The starting design was a 69-residue minibinder that laid two helices against its target, an Xcc1710-like domain-containing protein from Pseudomonadota.

Target sequence: MKLTLETSAANLISAWEPDAIRVGKNWLRGHLILSSQHIIRDWAVTAPEALQAHDLKPAIDLGPKIILLGTGNRMVLPDINLMTELASQGIGLEIMDTPAACRTYNVLIHEYRDVVAALFIG

Starting binder sequence: MSVLELIKKEREKSRSFQKELQKDVKENGLSPESKKLYQEFYKYQQEAKKTSELIAEYEENGRDFFDFR

Structure prediction before any mutation:
């Protein structure tokens, strides 16, 4: 069974800059949530250290086993309660800067369709 | 070790830490020691992750489209 799992359905991230990422051939700006099947633009968040579980509801609703949190151009650690809340729901939360999140997303999405990236961009 | 294997290994460490932390907080409540451990784990993990990704990138010939910088 040859599927389209690897390419367009994966929403691969082809490039990144401090204020944008490129998905396929399109440059996207603003904080966003990305999965193999969805791009959620205009994620209404302000700062990663103030992030709460309800802010991740759009990502959680995509049914992930793993959420990759890209905290921007440097690593910023969100409140510990975010980690423990997601763990209680059986969701792994990987915390890293956004360039690392983009690289990790691309590698993992080839094997896992239940990976979601929640990215602070800019 | 491949980029995928390195990332899977780092994920497993993070997931194991998350489960242990959640269990500790559930049993003993959130404490300053738990917050400190959380901060220290991710500081260390972030440094190791950058190194692992850089090494894996060179091993894969540097033609990964993530070399676009």
């Amino acid at each position: 069974m040859k599927l389209t799992l690897e390419t367009s359905a994966a929403n691969l991230i082809s490039a990144w800059e401090p204020d944008a990422i490129r998905v396929g051939k399109n440059w996207l700006r603003g904080h966003l949530i990305l999965s193999s099947q969805h791009i959620i633009r205009d994620w209404a968040v302000t700062a990663p250290e103030a992030l709460q579980a309800h802010d991740l509801k759009p990502a959680i609703d995509l049914g992930p086993k793993i959420i990759l949190l890209g905290t921007g151009n440097r690593m910023v650690l969100p409140d510990i309660n975010l980690m423990t809340e997601l763990a209680s729901q059986g969701i792994g939360l990987e915390i890293m800067d956004t360039p690392a999140a983009c690289r990790t997303y691309n590698v993992l999405i080839h094997e896992y369709r239940d990976v979601v990236a929640a990215l602070f961009i800019g | 070790m491949s980029v995928l294997e390195l990332i899977k290994k780092e994920r497993e460490k993070s997931r194991s830490f998350q489960k242990e932390l959640q269990k500790d907080v559930k049993e003993n409540g959130l404490s300053p020691e738990s917050k400190k451990l959380y901060q220290e784990f991710y500081k260390y993990q972030q440094e190791a992750k950058k190194t692992s990704e850089l090494i894996a990138e060179y091993e894969e010939n540097g033609r990964d489209f993530f070399d676009f910088r």

On the binder's first helix, L4 and I7 met a largely hydrophobic patch around target V107, K8 paired with target E111, and L21, Q22 and V25 gathered around target T84. On the second, Y38 and Y42 lay against the target's M75–D79 loop, and E53 paired with target R103.

All structures and outcomes here were computed, not measured in an experiment. Each candidate was built from the best design so far, called the reference, and compared with it.

## Candidate 1: K49H, F66Y

The call for K49H with F66Y was that predicted binding stayed about flat. On the binder's second helix, position 49 exchanged contact with target M96 for A100, while the new tyrosine at 66 hydrogen-bonded to target E111. The pose shifted, and binder L4 lost target V107, so gains and losses may have cancelled. Neither change was kept.

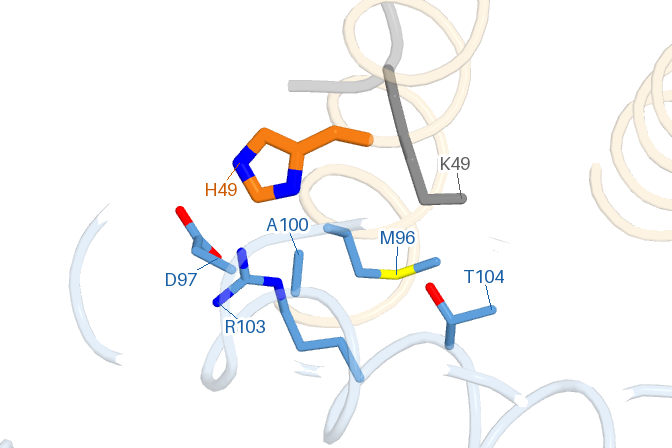
Binder K49H near target M96, D97 and A100, with the old side chain gray, the new one orange and target residues blue. These views use one predicted model apiece and draw its polar contacts as dashes; a bond that most other predictions lack is treated as absent in the text.

## Candidate 2: R11N, Q46D, F65M, F66H

Against the reference, the candidate with R11N, Q46D, F65M and F66H was predicted to bind far more weakly. Binder R11 had lain against target I66, E94 and L108, and Q46 against target M75; neither phenylalanine had a stable partner. Asparagine may have been too short to replace arginine's packing, but no reliable pose emerged to show this.

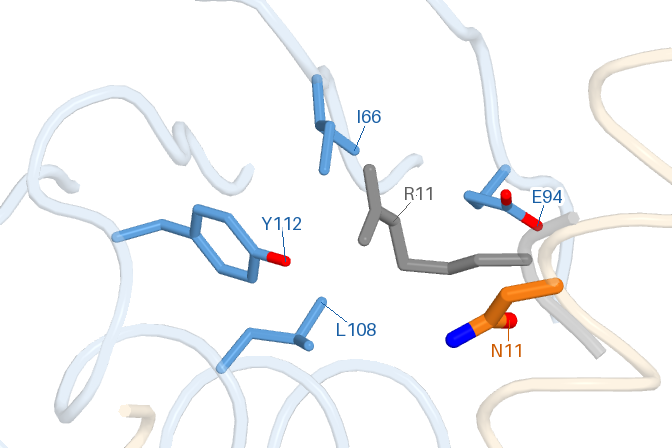
R11N laid onto the reference pose, beside target I66, E94 and L108.

## Candidate 3: R15K, Y38H, Q46L, F65L

There was reason to expect that R15K, Y38H, Q46L and F65L together weakened binding. Binder Y38 had nestled among target L77, D79, I80, M83 and I95 and hydrogen-bonded to the P78 backbone. A smaller, more polar histidine plausibly filled that site less well. However, the new contacts were uncertain, and the binder residues facing target G92 and M75 had changed too.

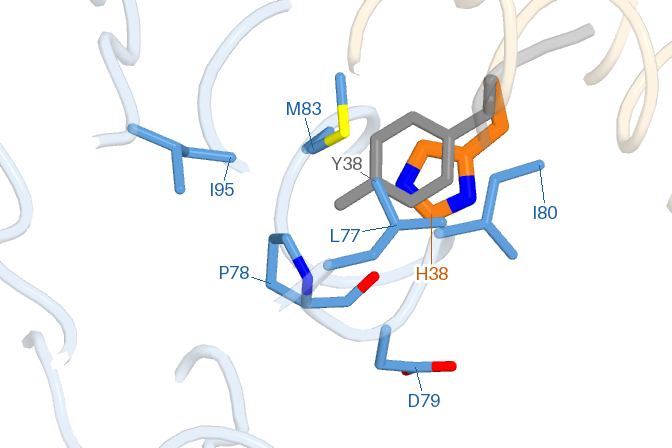
Y38H among target L77, P78, I80 and M83.

## Candidate 4: R15N, F65H

Computed against the reference, R15N with F65H came out negative for binding. Binder R15, on the first helix, had rested on target G92, while F65 had no regular contact. Reaching a glycine surface may take a longer side chain than asparagine, though the candidate could not be placed with confidence.

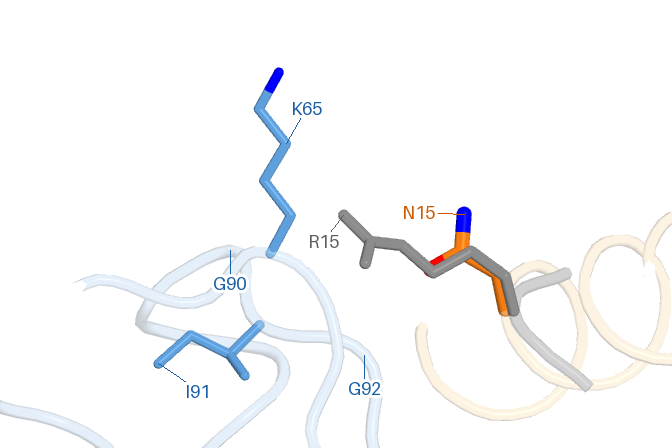
R15N near target G90, I91 and G92.

## Candidate 5: L4I, K8G, F65M, R69H

With L4I, K8G, F65M and R69H swapped in, the design ended up a weaker predicted binder. Binder L4 had touched target V107, and K8 had formed a salt bridge with target E111; the other two positions lacked steady partners. Glycine cannot make that bridge and tends to loosen helices, making it a reasonable suspect, although the new pose was unresolved.

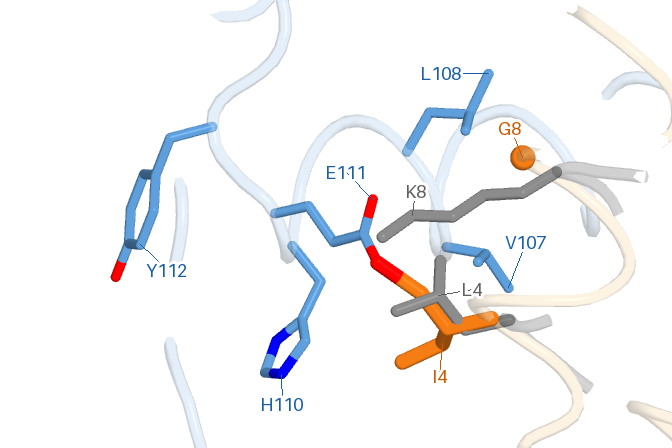
L4I and K8G beside target V107, E111 and Y112.

## Candidate 6: I7D, R11K, R15L, L30H

When I7D, R11K, R15L and L30H were assessed together, modelled binding fell far below that of the reference. Binder I7 had packed against target T104, V107 and L108, and L30 against target I80. Charged or polar replacements probably suited these greasy surfaces poorly. Both arginines had also touched the target, and without a dependable pose the loss could not be apportioned.

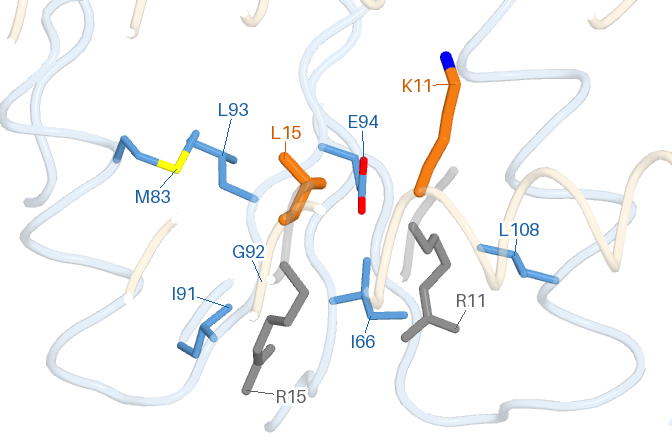
R11K and R15L laid onto the reference pose, near target I66, G92 and E94.

## Candidate 7: L21F, F65L

For L21F with F65L, the prediction was that binding went down. Binder L21 had sat against I80 and T84 on a target helix, where a rigid aromatic ring may have been too bulky. No trustworthy pose confirmed this. Binder F65 had also changed in every losing candidate so far, so an indirect role for it remained possible.

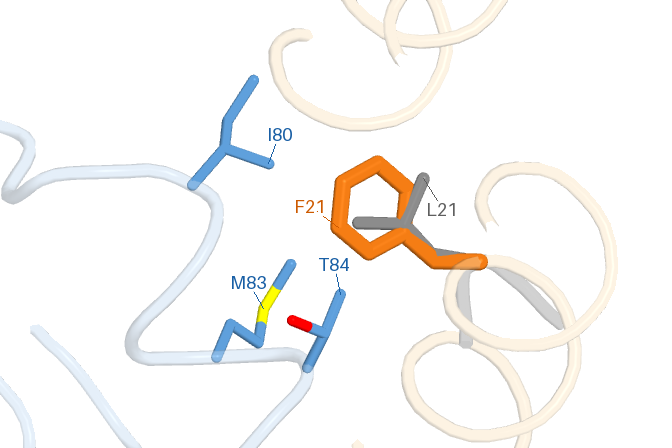
L21F facing target I80, M83 and T84.

## Candidate 8: Y38F, K50E

Compared with the reference, the Y38F and K50E candidate was expected to bind more weakly. Phenylalanine kept the ring of binder Y38 but lacked the hydroxyl for bonding to the backbone of target P78. Binder K50 had only grazed target D97, yet glutamate there could have introduced repulsion. Either effect might have contributed; the new arrangement was uncertain.

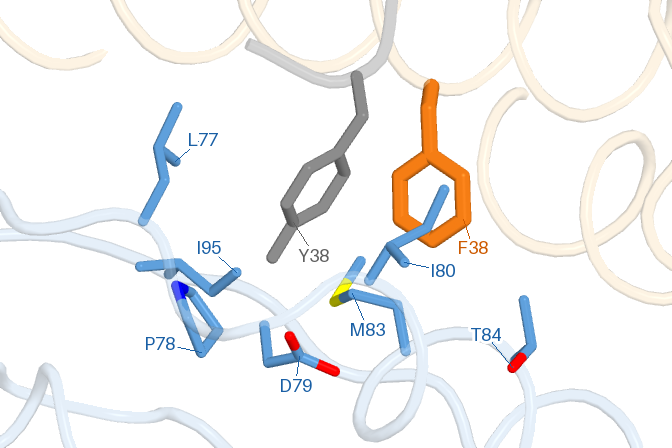
Y38F beside target P78, D79, I80 and M83.

## Candidate 9: Q22L, Y38A, E53S, R69H

The models gave reason to expect weaker binding from Q22L, Y38A, E53S and R69H. Alanine removed the large ring at binder position 38, and serine removed the charge that had paired with target R103. These losses could have masked any effect at binder position 22, which had faced target T84 and A87. No convincing pose was found.

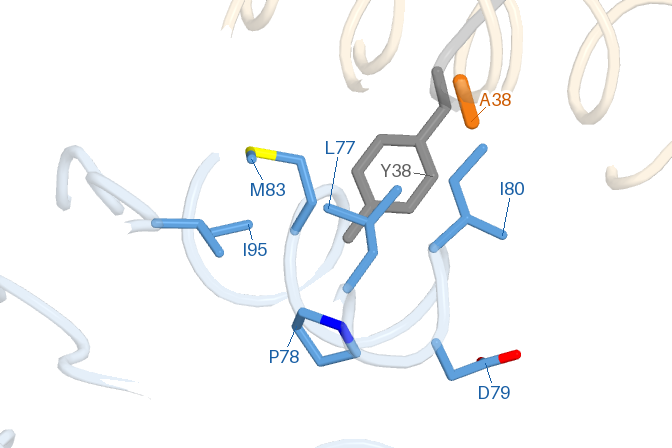
Y38A laid onto the reference pose, among target L77, I80, M83 and I95.

## Candidate 10: R11E, Q39L

The computed outcome for R11E with Q39L was negative for binding. Binder R11 had lain beside target E94, so glutamate would have brought like charges together, a plausible cost. Binder Q39 had touched target L77, but whether leucine preserved that contact was unclear because the placement was unreliable.

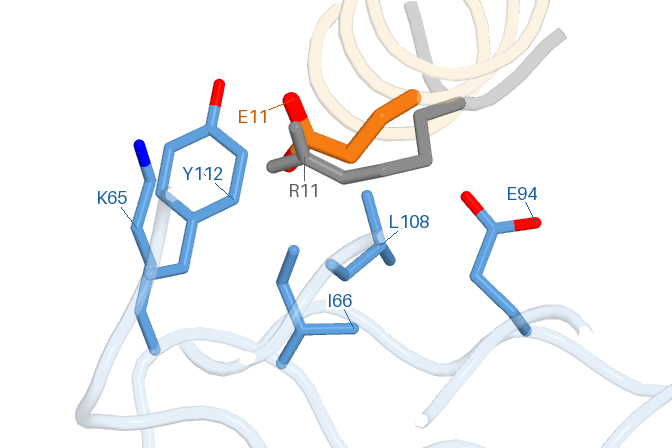
R11E near target I66, E94 and L108.

## Candidate 11: K8G, F68I

Swapping in K8G and F68I left a weaker binder in the prediction. Binder F68, in the tail, had no lasting target contact, whereas K8 had paired with target E111. Although the pose was unsettled, this second loss involving K8G strengthened the inference that the salt bridge, the helix's stability or both mattered.

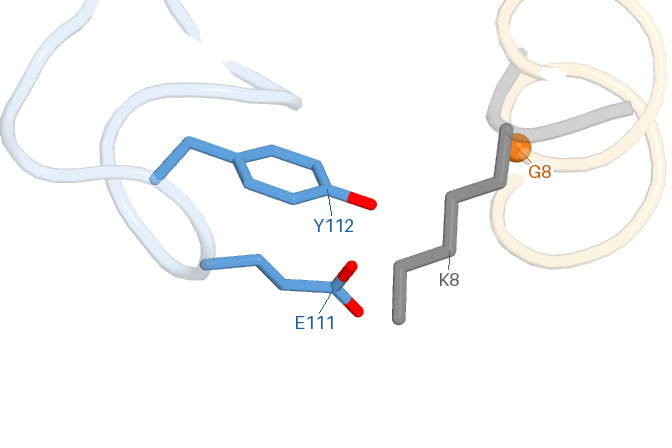
K8G opposite target E111 and Y112.

## Candidate 12: Y38F, E53I

Assessed for binding, the Y38F and E53I candidate was predicted to hold the target less strongly than the reference. It gave up the hydroxyl directed at target P78 and the charge paired with target R103, and yielded no clear pose. Both Y38F candidates had now lost, suggesting a role for the hydroxyl without isolating it. The starting design remained the reference.

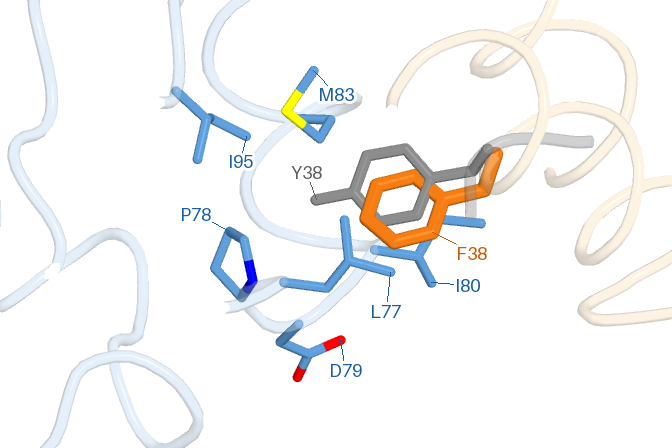
Y38F near target L77, P78, D79 and I95.

## Candidate 13: Q22L, F68V

The call for Q22L with F68V was that predicted binding went up. Binder L22 kept glutamine's contacts with target T84 and A87 and added S88, while position 68 still had no steady partner. Leucine probably suited the methyl groups on this helix face, though the two changes were not separated. Elsewhere, binder K49 gained a salt bridge to target D97, and some packing rearranged. This candidate became the reference.

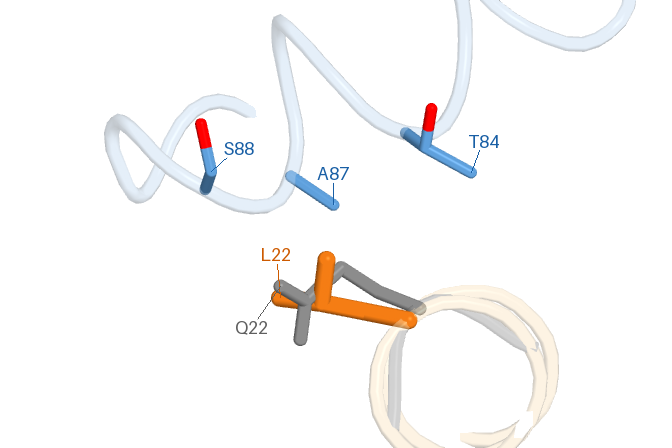
Q22L against target T84, A87 and S88.

## Candidate 14: L30V, Y42F, K49V, E53R

Set against the new reference, the candidate with L30V, Y42F, K49V and E53R was predicted to bind far more tightly. Binder F42 retained target M75 and L77 and added V76. Binder V49 traded lysine's salt bridge with target D97 for packing on M75, while V30, in the connecting loop, stayed on target I80.

Binder E53 had paired with target R103 but also sat near the like-charged D97; arginine removed that conflict and packed against R103 instead. Better hydrophobic coverage of the target loop and relief of repulsion were both plausible explanations. All four changes were carried forward.

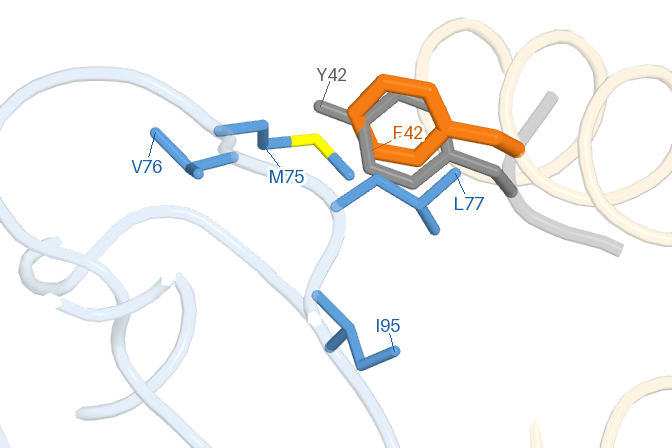
Y42F beside target M75, V76 and L77.

## Candidate 15: R11M, S52T

There were grounds to expect that R11M with S52T strengthened binding. Binder R11 had packed against target I66, L108 and Y112, hydrogen-bonding to the last. Methionine gave up Y112 and lay against target I66, E94 and L108. Since asparagine, lysine and glutamate here had all appeared in losing candidates, the site seemed to prefer a long, uncharged chain. Binder position 52 lost a faint contact with target R103, and Y38 gained a hydrogen bond to the backbone of target D79. Both changes entered the reference.

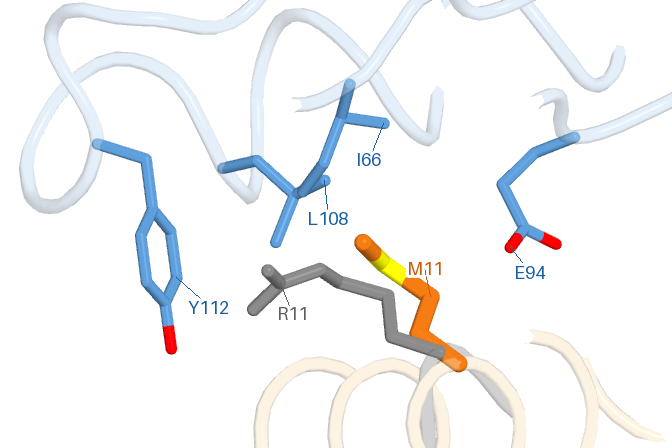
R11M among target I66, E94, L108 and Y112.

## Candidate 16: R15D, F41V

Computed against that reference, R15D with F41V was unfavorable for binding. The short aspartate scarcely reached target G92, where arginine had packed, and its charge may have sat poorly near target E94. Binder V41 made fuller contact with target M83 than phenylalanine had, but binder F17 lost M83 and binder I7 lost target T104. New contacts elsewhere apparently did not compensate, and the reference stood.

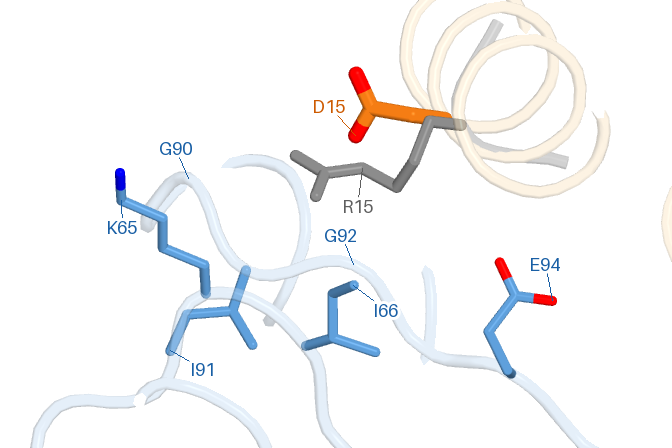
R15D near target K65, G92 and E94.

## Candidate 17: K8R, F41Y

With K8R and F41Y swapped in, the binder was predicted to bind much like the reference. Binder R8 preserved the salt bridge to target E111 and hydrogen-bonded to Y112, where lysine had simply packed. Binder Y41 settled against target M83, which phenylalanine had only brushed. Binder Q45 gained a hydrogen bond to the backbone of target I95, while Q18 lost one to target E94. These exchanges seemed to balance, and neither change was kept.

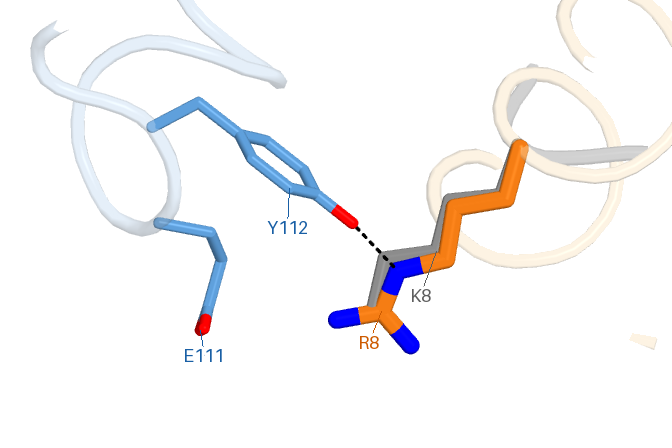
K8R beside target E111 and Y112.

## The resulting design

Candidate 15 was the best design overall, with far stronger predicted binding than the start. It carried R11M, Q22L, L30V, Y42F, K49V, S52T, E53R and F68V.

Final binder sequence: MSVLELIKKEMEKSRSFQKELLKDVKENGVSPESKKLYQEFFKYQQEAVKTTRLIAEYEENGRDFFDVR

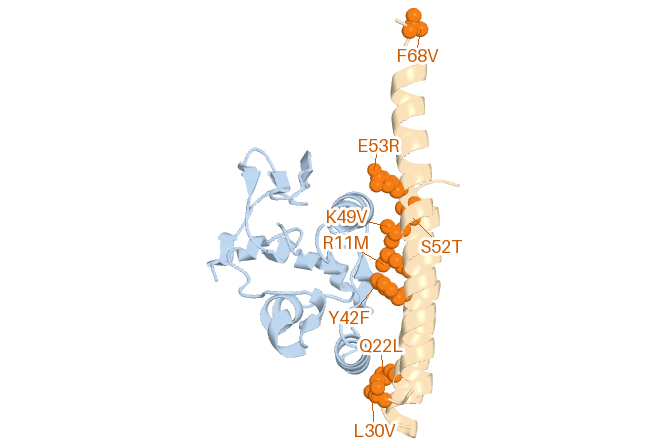
The final complex, with the target pale blue, the binder pale orange and side chains that differ from the start as orange spheres.

Because changes always came in groups, preferences at single positions remained inferences. The predictions favored hydrophobic side chains along three parts of the target. Binder I7 and M11 covered the patch around target I66, V107 and L108. Binder L21, L22, V25 and V30 followed the target helix from I80 to S88. Binder F42 and V49 met the target loop around M75. Among these, the predictions favored keeping a few polar anchors: tyrosine at binder position 38 for the backbone of target P78 and D79, and lysine or arginine at position 8 for target E111. Binder S14 and Q18 hydrogen-bonded to the target's L93–E94 strand but were never varied.

The predictions argued against replacing binder Y38 or R15, and against glycine at 8, acidic residues at 7 or 11, and an aromatic ring at 21. Salt bridges from binder positions 49 and 53 appeared dispensable. Overall, the models favored a close-fitting nonpolar face that retained the tyrosine's hydrogen bonds and a positive charge opposite target E111.